Interface edits in a nanobody designed against CheD

This site on CheD, a probable chemoreceptor glutamine deamidase from Priestia, poses a problem of mixed chemistry. A loop rich in basic residues adjoins a helix bearing acidic, polar and hydrophobic side chains, and a binder has to cover the nonpolar surface without burying charges unpaired. All structures and binding effects described here are computed, not measured.

Target sequence: MGFVRAPSCIYTVGLGSCVGVVIYDQKEKMAAMAHVMLPYAEKSGDRKFNRAKYADTAVYALCETLLQNGGKLENFRAKIAGGAQMFQHYSTEHDMRIGPRNIEALKRFLQEVNVPLLSKDVGGRRGRTIKFDPVSEVLFIRSINTNVREI

Starting nanobody sequence: QVQLVESGGGLVQPGGSLRLSCAASGFAIDEHAMTWVRQAPGKGPEWIATIFTLGYKLYDDSTKGRFTISRDNAKNTLYLQMTSLKPEDTALYYCAKEGFFVNSDLEASLDYRGPGTQVTVSS

Predicted starting complex, target first:
Amino acid sequence: MGFVRAPSCIYTVGLGSCVGVVIYDQKEKMAAMAHVMLPYAEKSGDRKFNRAKYADTAVYALCETLLQNGGKLENFRAKIAGGAQMFQHYSTEHDMRIGPRNIEALKRFLQEVNVPLLSKDVGGRRGRTIKFDPVSEVLFIRSINTNVREI
Amino acid sequence: QVQLVESGGGLVQPGGSLRLSCAASGFAIDEHAMTWVRQAPGKGPEWIATIFTLGYKLYDDSTKGRFTISRDNAKNTLYLQMTSLKPEDTALYYCAKEGFFVNSDLEASLDYRGPGTQVTVSS
């Protein structure tokens, strides 16, 4: 998970079934991003529990980070990218469904915190690299063998 | 100065109930994720429940449905309501403040903890 203020941009790479989630404050021109790998936090006993790794904890942790840096929830907006179904034809049902489950969970938790999801580039079978610019509010998306997309 | 002080523990029979309190000072409890942890003798710490700044609650599966985390922001106090207590719940219970995280895929970390309050479930 990372945090930036304008004019810095924030990046994440290697989004297969993982989803890059950006929440940003439109007024303060700052953003936080998580690389969500699983839809729901695993249970118990782990003091080093990574809140950014799971959709349910990541959404709340991203909001918390922006609030602690002077953000206001009413100014928060979200964009997401990734969640490809990389292994549709192989092995366990759990592995085959991680991408779609991550997308579904993120939509749910963004709605619960009343942070509008303004754009998404999700699903499919291709990995993605993404960059968010808090000045332009654009999420740039690069897939292997495609042109850069802007959302 | 950050301080956390737990209270409300004690001896209780199986099936009984207790409410633990954690009085915080030096920071506002609604500005950080707050966590209950327990530690039985000879065992490592066991995460029980977390409440996030925006009110999302997360529970360990072994206590889910029996334990409820809550807070009173006006009193700056965290609570753990425990019901249907079992001998296996015997432990030192303490509250903790999660750390501020930025600029990486950091795991949640506990910045500060209280000294704890003992819960003993026995006939």
């Amino acid at each position: 998970m990372g945090f930036v203020r304008a004019p810095s941009c924030i990046y994440t790479v290697g989004l297969g079934s993982c989803v890059g989630v950006v929440i940003y404050d439109q007024k303060e021109k700052m953003a936080a991003m998580a690389h969500v790998m699983l839809p729901y936090a695993e249970k118990s006993g782990d003091r080093k529990f990574n809140r950014a790794k799971y959709a349910d904890t990541a959404v709340y942790a991203l909001c918390e980070t922006l609030l602690q840096n002077g953000g206001k929830l009413e100014n928060f907006r979200a964009k997401i990218a990734g969640g490809a179904q990389m292994f549709q034809h192989y092995s366990t049902e759990h592995d085959m469904r991680i991408g779609p489950r991550n997308i579904e969970a993120l939509k749910r938790f963004l709605q619960e915190v009343n942070v509008p999801l303004l754009s998404k580039d999700v699903g499919g079978r291709r990995g993605r690299t993404i960059k968010f610019d808090p000045v332009s509010e654009v999420l740039f998306i690069r897939s292997i063998n495609t042109n850069v997309r802007e959302i | 100065q950050v301080q956390l002080v737990e209270s409300g523990g004690g001896l209780v029979q199986p099936g009984g109930s207790l409410r633990l309190s954690c009085a915080a000072s030096g920071f506002a409890i609604d500005e950080h994720a707050m966590t209950w942890v327990r530690q039985a003798p000879g065992k490592g710490p066991e995460w029980i429940a977390t409440i996030f700044t925006l009110g999302y609650k997360l529970y360990d599966d072994s206590t889910k449905g029996r334990f409820t985390i809550s807070r009173d922001n006006a009193k700056n106090t965290l609570y753990l309501q425990m019901t249907s207590l079992k001998p296996e719940d015997t432990a030192l219970y303490y509250c903790a403040k999660e750390g501020f995280f930025v600029n990486s895929d950091l795991e949640a970390s506990l910045d500060y903890r209280g000294p704890g309050t003992q819960v003993t479930v026995s006939s």

Numbering runs sequentially along each chain and follows no antibody scheme. Each trial edits the current lead, the best binder so far, which at first is the starting nanobody.

1. The binder receives leucine in place of Tyr56 in CDR2 and isoleucine in place of Glu98 in CDR3. Tyr56 hydrogen-bonds to target Asp56 and rests against target Asp56, Tyr60 and Phe109, while Glu98 forms a salt bridge with target Arg51. The predicted outcome is a far looser binder than the current lead. No reliable pose emerges. Loss of the salt bridge is a plausible cause, but this trial cannot separate the two edits.

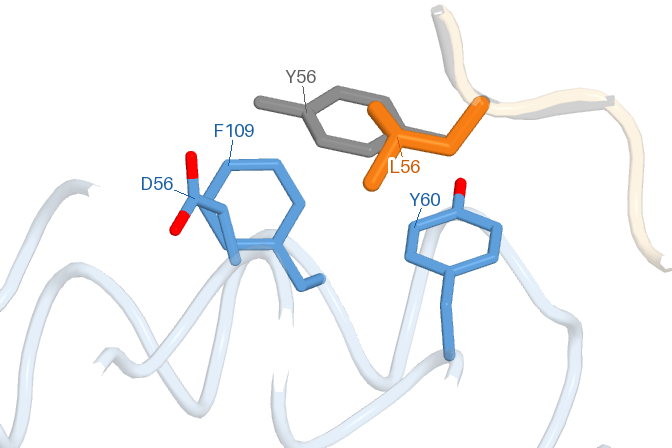
Leucine in place of binder Tyr56 is overlaid on the earlier pose, with the old side chain gray, the new one orange, and target Asp56, Tyr60 and Phe109 blue. Dashes in these pictures mark polar contacts in a single prediction; a bond that most other predictions lack is treated as absent in the text.

2. The edit is isoleucine in place of Glu31, a CDR1 residue whose backbone hydrogen-bonds to target Gln68. This variant is predicted to engage the target about as strongly as the current lead, and it is not kept. Ile31 retains the bond and adds packing against Gln68, while the pose shifts and binder Trp47 meets target Lys48. A bond made through the backbone probably asks little of the side chain.

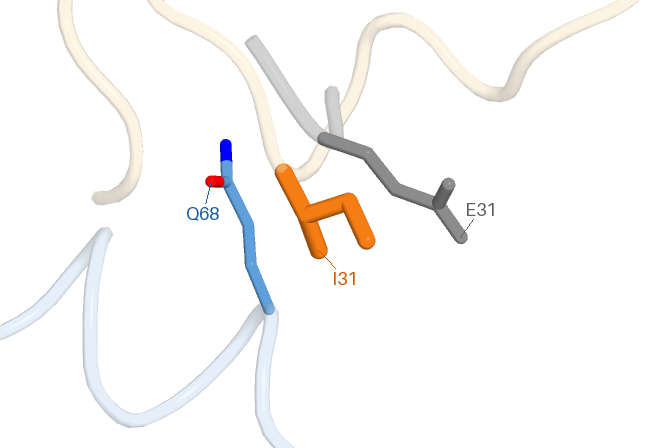
Isoleucine in place of binder Glu31 is shown with target Gln68.

3. This trial puts methionine in place of Tyr56, which hydrogen-bonds to target Asp56 and contacts target Tyr60 and Phe109. Grafting the edit onto the current lead improves its predicted grip, and the variant becomes the current lead. Met56 lies against target Asp56, Thr57 and Tyr60, and binder Val102 gains contact with target Arg51. The flexible chain may fit this helical surface well enough to outweigh the lost hydrogen bond and Phe109 contact.

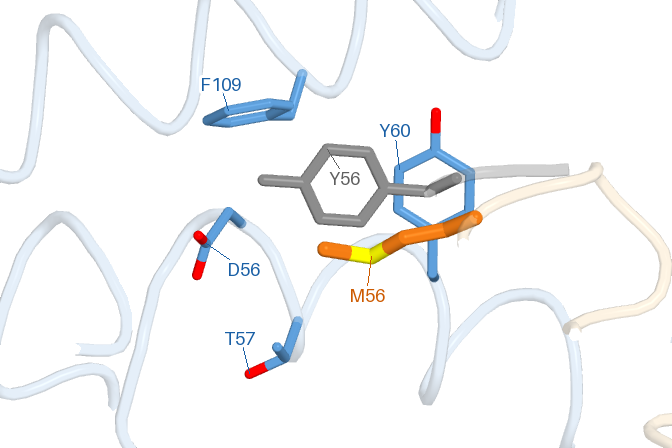
Methionine in place of binder Tyr56 is shown with target Asp56, Thr57, Tyr60 and Phe109.

4. CDR1 receives tyrosine in place of His32, which both hydrogen-bonds to and leans on target Gln68. As a variant of the current lead, this is a weaker predicted binder and is set aside. Tyr32 keeps the packing without the bond, and binder Met56 loses contact with target Thr57. The larger ring may be unable to place its polar group where histidine does.

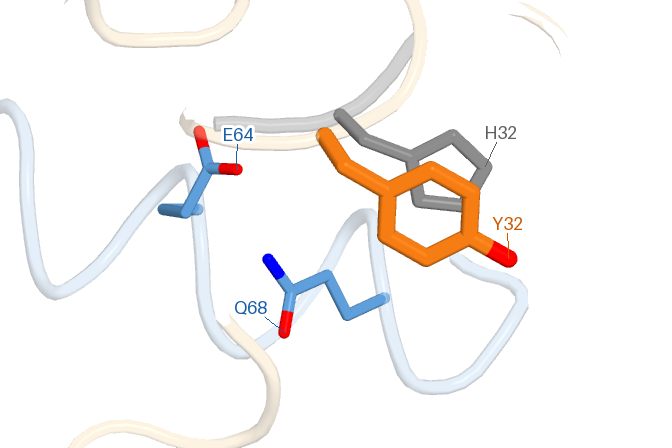
Tyrosine in place of binder His32 is shown with target Glu64 and Gln68.

5. The edits are isoleucine in place of Met56, which touches target Asp56, Thr57 and Tyr60, and arginine in place of Glu98, the partner of target Arg51. The computed outcome is a far looser binder than the current lead, with no dependable pose. Turning a salt bridge into a pair of positive charges is probably costly, although the branched isoleucine may also contribute.

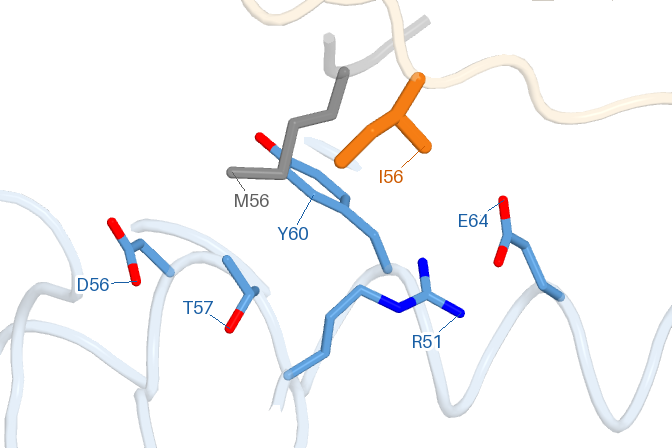
Isoleucine in place of binder Met56 is shown with target Arg51, Asp56, Thr57, Tyr60 and Glu64.

6. CDR2 receives methionine in place of Phe52 and histidine in place of Thr53. Phe52 lies against target Arg51 and Tyr60, while Thr53 touches target Leu67 and hydrogen-bonds to target Glu64 through both backbone and side chain. The variant is predicted to engage the target far less strongly than the current lead. It cannot be placed with confidence, and losing either the flat ring or the small hydroxyl-bearing side chain could be responsible.

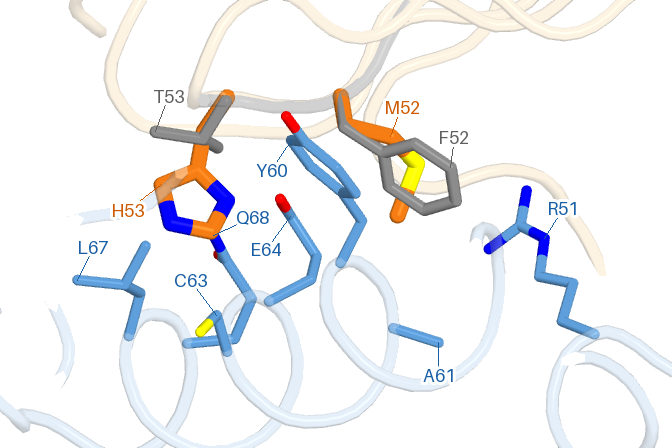
Methionine in place of binder Phe52 and histidine in place of Thr53 are overlaid on the earlier pose with target Arg51, Tyr60, Glu64 and Leu67.

7. This trial combines tyrosine in place of Glu31, whose backbone bonds to target Gln68, with glycine in place of Glu98, which pairs with target Arg51. Grafting both onto the current lead greatly loosens its predicted grip, and the pose becomes uncertain. Since position 31 tolerates isoleucine, suspicion falls on the missing salt bridge, though tyrosine is not tested alone.

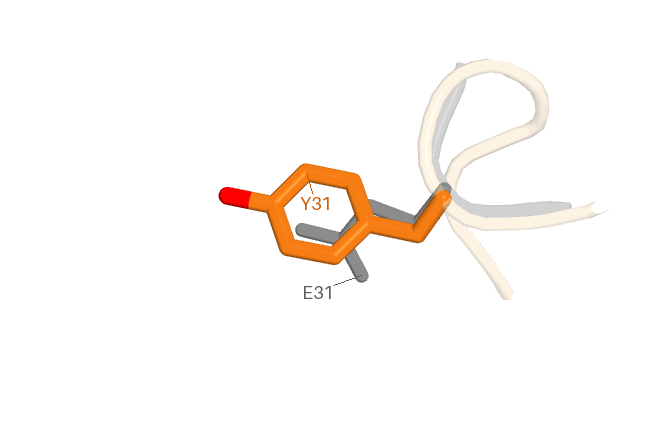
Tyrosine in place of binder Glu31 is overlaid on the earlier pose, with no target residue near enough to draw.

8. The binder receives valine in place of Thr53, which bonds to target Glu64 and touches target Leu67, and tryptophan in place of Tyr59, which has no persistent target contact. As a variant of the current lead, this is a far weaker predicted binder, and it yields no reliable pose. Valine resembles threonine in shape but lacks its hydroxyl, which suggests that the side-chain bond matters. The bulky tryptophan could also disturb CDR2.

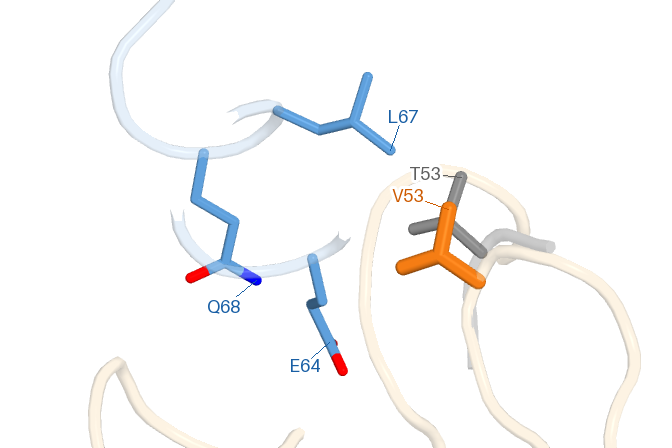
Valine in place of binder Thr53 is shown with target Glu64, Leu67 and Gln68.

9. The edits are arginine in place of Ala33 in CDR1 and alanine in place of Thr50 in CDR2. Ala33 sits against target Glu64 and bonds to it through the backbone, while Thr50 only grazes target Arg51. The expected outcome is a far looser binder than the current lead. No trustworthy pose results. Arginine might attract Glu64 but probably lacks room, and a cost from the other edit cannot be excluded.

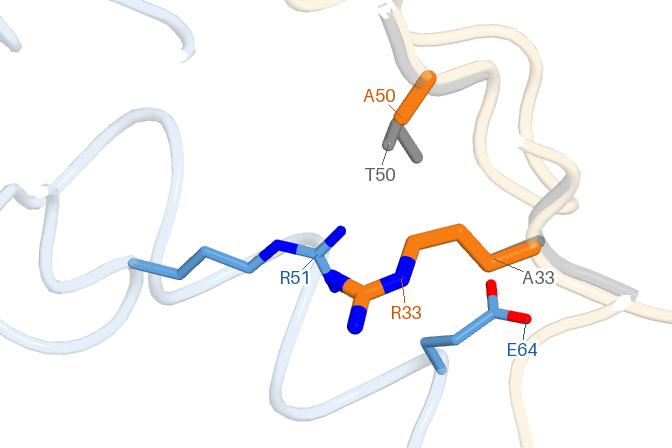
Arginine in place of binder Ala33 and alanine in place of Thr50 are overlaid on the earlier pose with target Arg51 and Glu64.

10. The sole edit is tyrosine in place of Glu98, the salt-bridge partner of target Arg51. This variant is predicted to engage the target far less strongly than the current lead, and it has no well-defined pose. The effect here belongs to position 98 alone. Every replacement tried there removes the negative charge, so the lost pairing offers a common explanation for this result and those of trials 1, 5 and 7.

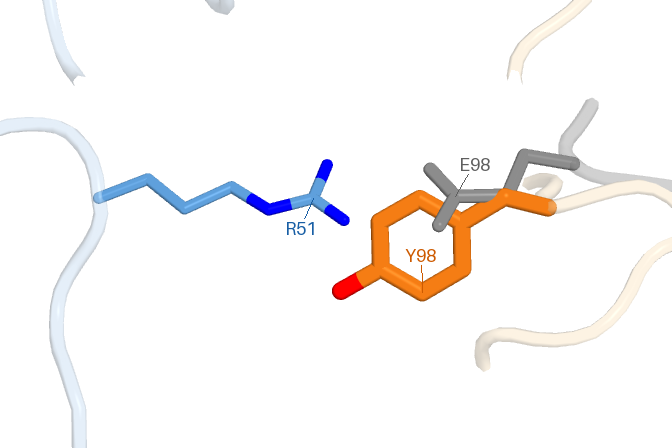
Tyrosine in place of binder Glu98 is overlaid on the earlier pose with target Arg51.

11. CDR3 receives serine in place of Phe101, which brushes target Phe3, and phenylalanine in place of Ser104, which contacts target Asn50. Grafting the pair onto the current lead improves its modelled grip, and both edits are carried forward. Ser101 makes no lasting contact, Phe104 lies against target Phe49 and Arg51, and binder Val102 trades target Arg51 for Met1. An aromatic ring seems better used at position 104, although neither edit is isolated.

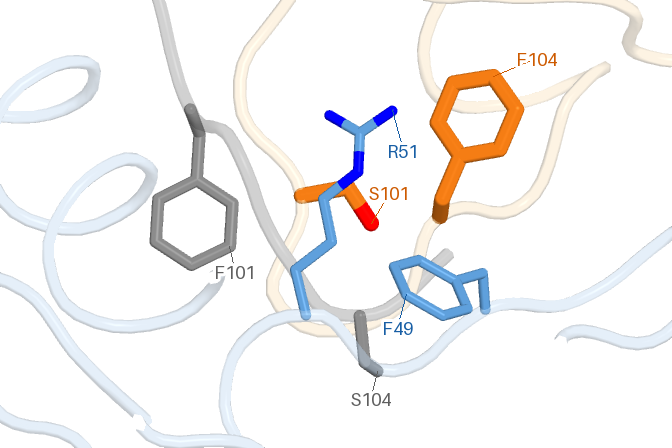
Serine in place of binder Phe101 and phenylalanine in place of Ser104 are shown with target Phe49 and Arg51, the earlier binder overlaid.

12. This trial puts alanine in place of Tyr59, which lacks a stable target contact, and glutamate in place of Phe100, a CDR3 residue resting on target Thr65. As a variant of the current lead, this is a far weaker predicted binder. Ala59 likewise makes no regular contact, Glu100 only skims target Gln68 and Asn69, and binder Phe104 exchanges target Phe49 for Ala52. Replacing ring packing with an unpaired charge is the likely cost, though Tyr59 may also support the binder's fold.

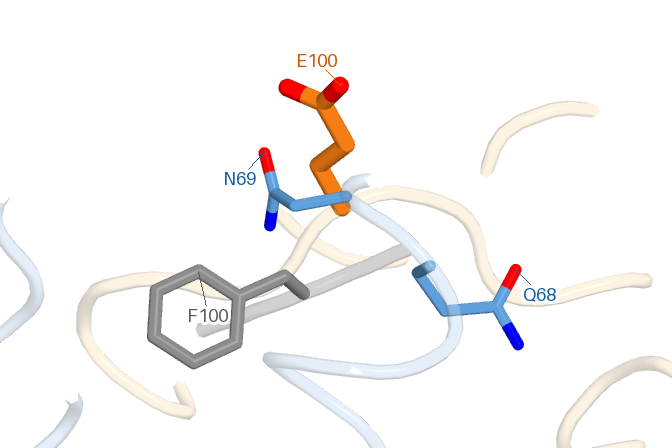
Glutamate in place of binder Phe100 is shown with target Gln68 and Asn69, the earlier binder overlaid.

13. The edit is tyrosine in place of Met56, restoring the starting residue where methionine contacts target Asp56, Thr57 and Tyr60. The predicted outcome is a looser binder than the current lead, so methionine stays. Tyr56 recovers its bond to target Asp56 and contact with target Phe109, and binder Val102 gains a backbone bond to target Arg51. However, target Glu64 loses packing with binder Ala33 and Phe52, and its backbone bond from binder Thr53 gives way to packing. The rigid ring may win its own contacts at its neighbours' expense.

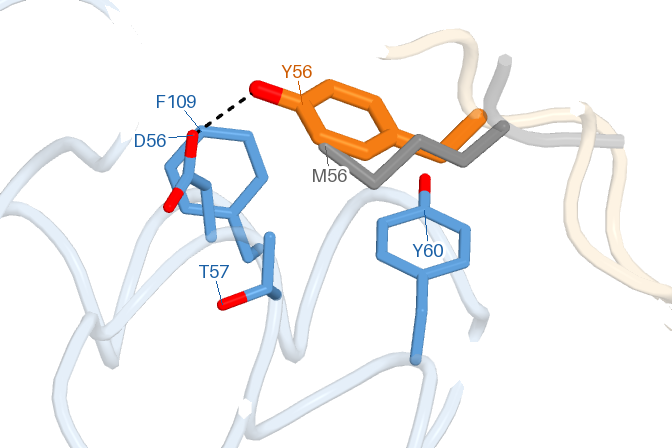
Tyrosine in place of binder Met56 is shown with target Asp56, Thr57, Tyr60 and Phe109.

14. CDR2 receives arginine in place of Phe52, which sits among target Arg51, Tyr60 and Glu64. The variant is predicted to engage the target far less strongly than the current lead, and no credible pose emerges. The edit probably sacrifices aromatic packing while bringing a positive charge near target Arg51.

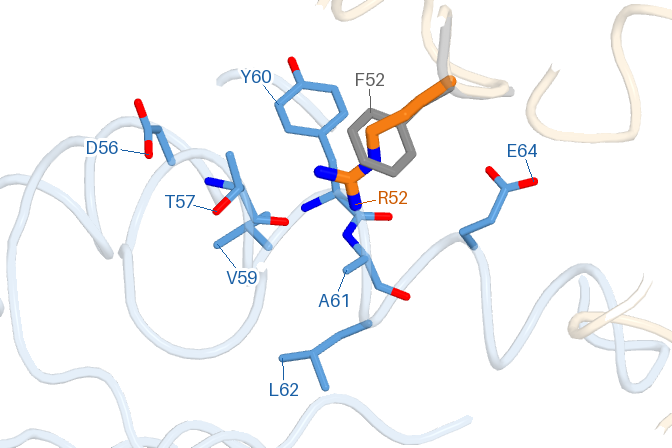
Arginine in place of binder Phe52 is overlaid on the earlier pose with target residues including Thr57, Tyr60, Ala61 and Glu64.

15. The edits are tyrosine in place of His32, now only lightly touching target Glu64 and Gln68, and alanine in place of Thr53, which bonds to target Glu64 and contacts target Leu67. Grafting both onto the current lead greatly loosens its predicted grip. Tyr32 rests on Gln68. Ala53 sits against Glu64 and keeps the backbone bond, but loses the side-chain bond and the Leu67 contact. New packing elsewhere does not compensate. Tyrosine alone costs less in trial 4, which implicates the loss of threonine, although that comparison involves an earlier lead.

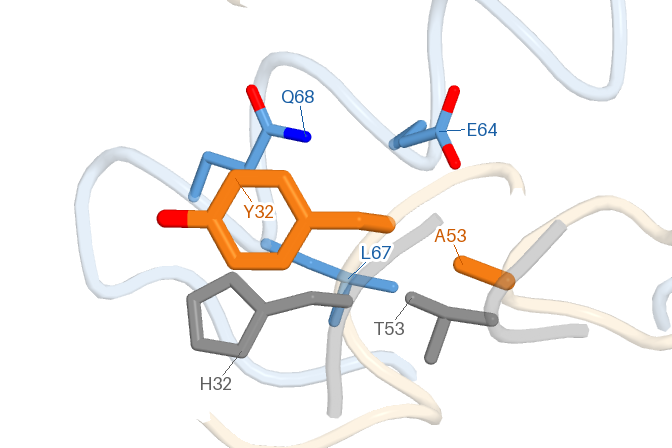
Tyrosine in place of binder His32 and alanine in place of Thr53 are shown with target Glu64, Leu67 and Gln68.

16. CDR2 receives histidine in place of Thr50, which here hydrogen-bonds to target Arg51, and valine in place of Leu58, which contacts target Thr57. As a variant of the current lead, this is a stronger predicted binder, and both edits are kept. His50 preserves the bond and adds packing against Arg51, while binder Val58 and Trp47 meet target Phe49. Closer coverage of this loop may outweigh some lost packing and the approach of binder Glu98 to the like-charged target Glu64. Neither edit can be credited alone.

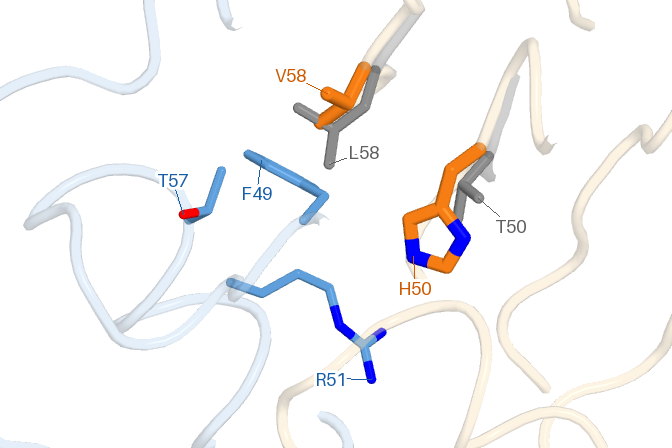
Histidine in place of binder Thr50 and valine in place of Leu58 are shown with target Phe49, Arg51 and Thr57.

The best design is that of trial 16, which carries the new residues His50, Met56, Val58, Ser101 and Phe104. It is predicted to bind far better than the starting nanobody, and its interface is modelled with confidence.

Final sequence: QVQLVESGGGLVQPGGSLRLSCAASGFAIDEHAMTWVRQAPGKGPEWIAHIFTLGMKVYDDSTKGRFTISRDNAKNTLYLQMTSLKPEDTALYYCAKEGFSVNFDLEASLDYRGPGTQVTVSS

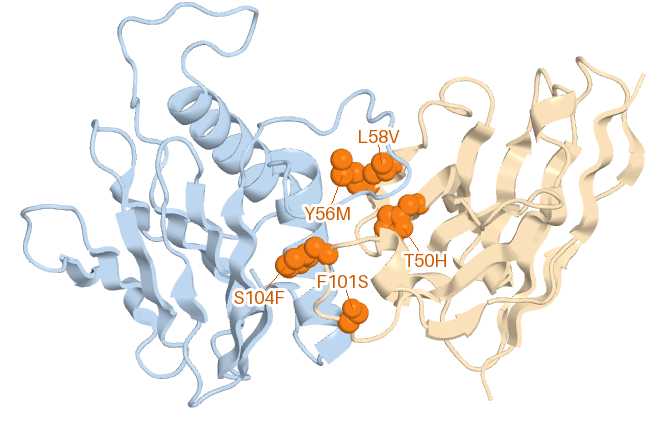
The whole final complex is shown with the target pale blue, the binder pale orange, and side chains that differ from the start as orange spheres.

On the target's loop, the predictions favor a binder that surrounds Arg51. That means a negative charge at binder position 98, supported by an aromatic ring at 52. Histidine at 50 and phenylalanine at 104 add packing against the same arginine, and valine at 58 joins binder Trp47 and Leu106 on target Phe49, though these edits are tested only in pairs.

Along the target's helix, the predictions favor small residues facing Glu64, with alanine at binder position 33 and hydrogen-bonding threonine at 53. Methionine is preferred to tyrosine at 56, and histidine to tyrosine at 32. Binder Leu54, never edited, covers the hydrophobic patch around target Tyr60 and Leu67, and the ring of binder Phe100 appears worth keeping. The clearest edits to avoid are those that remove the charge of Glu98 or put arginine in place of Phe52. Paired edits also caution against bulk at binder position 33, loss of the hydroxyl at 53 and an acidic side chain at 100.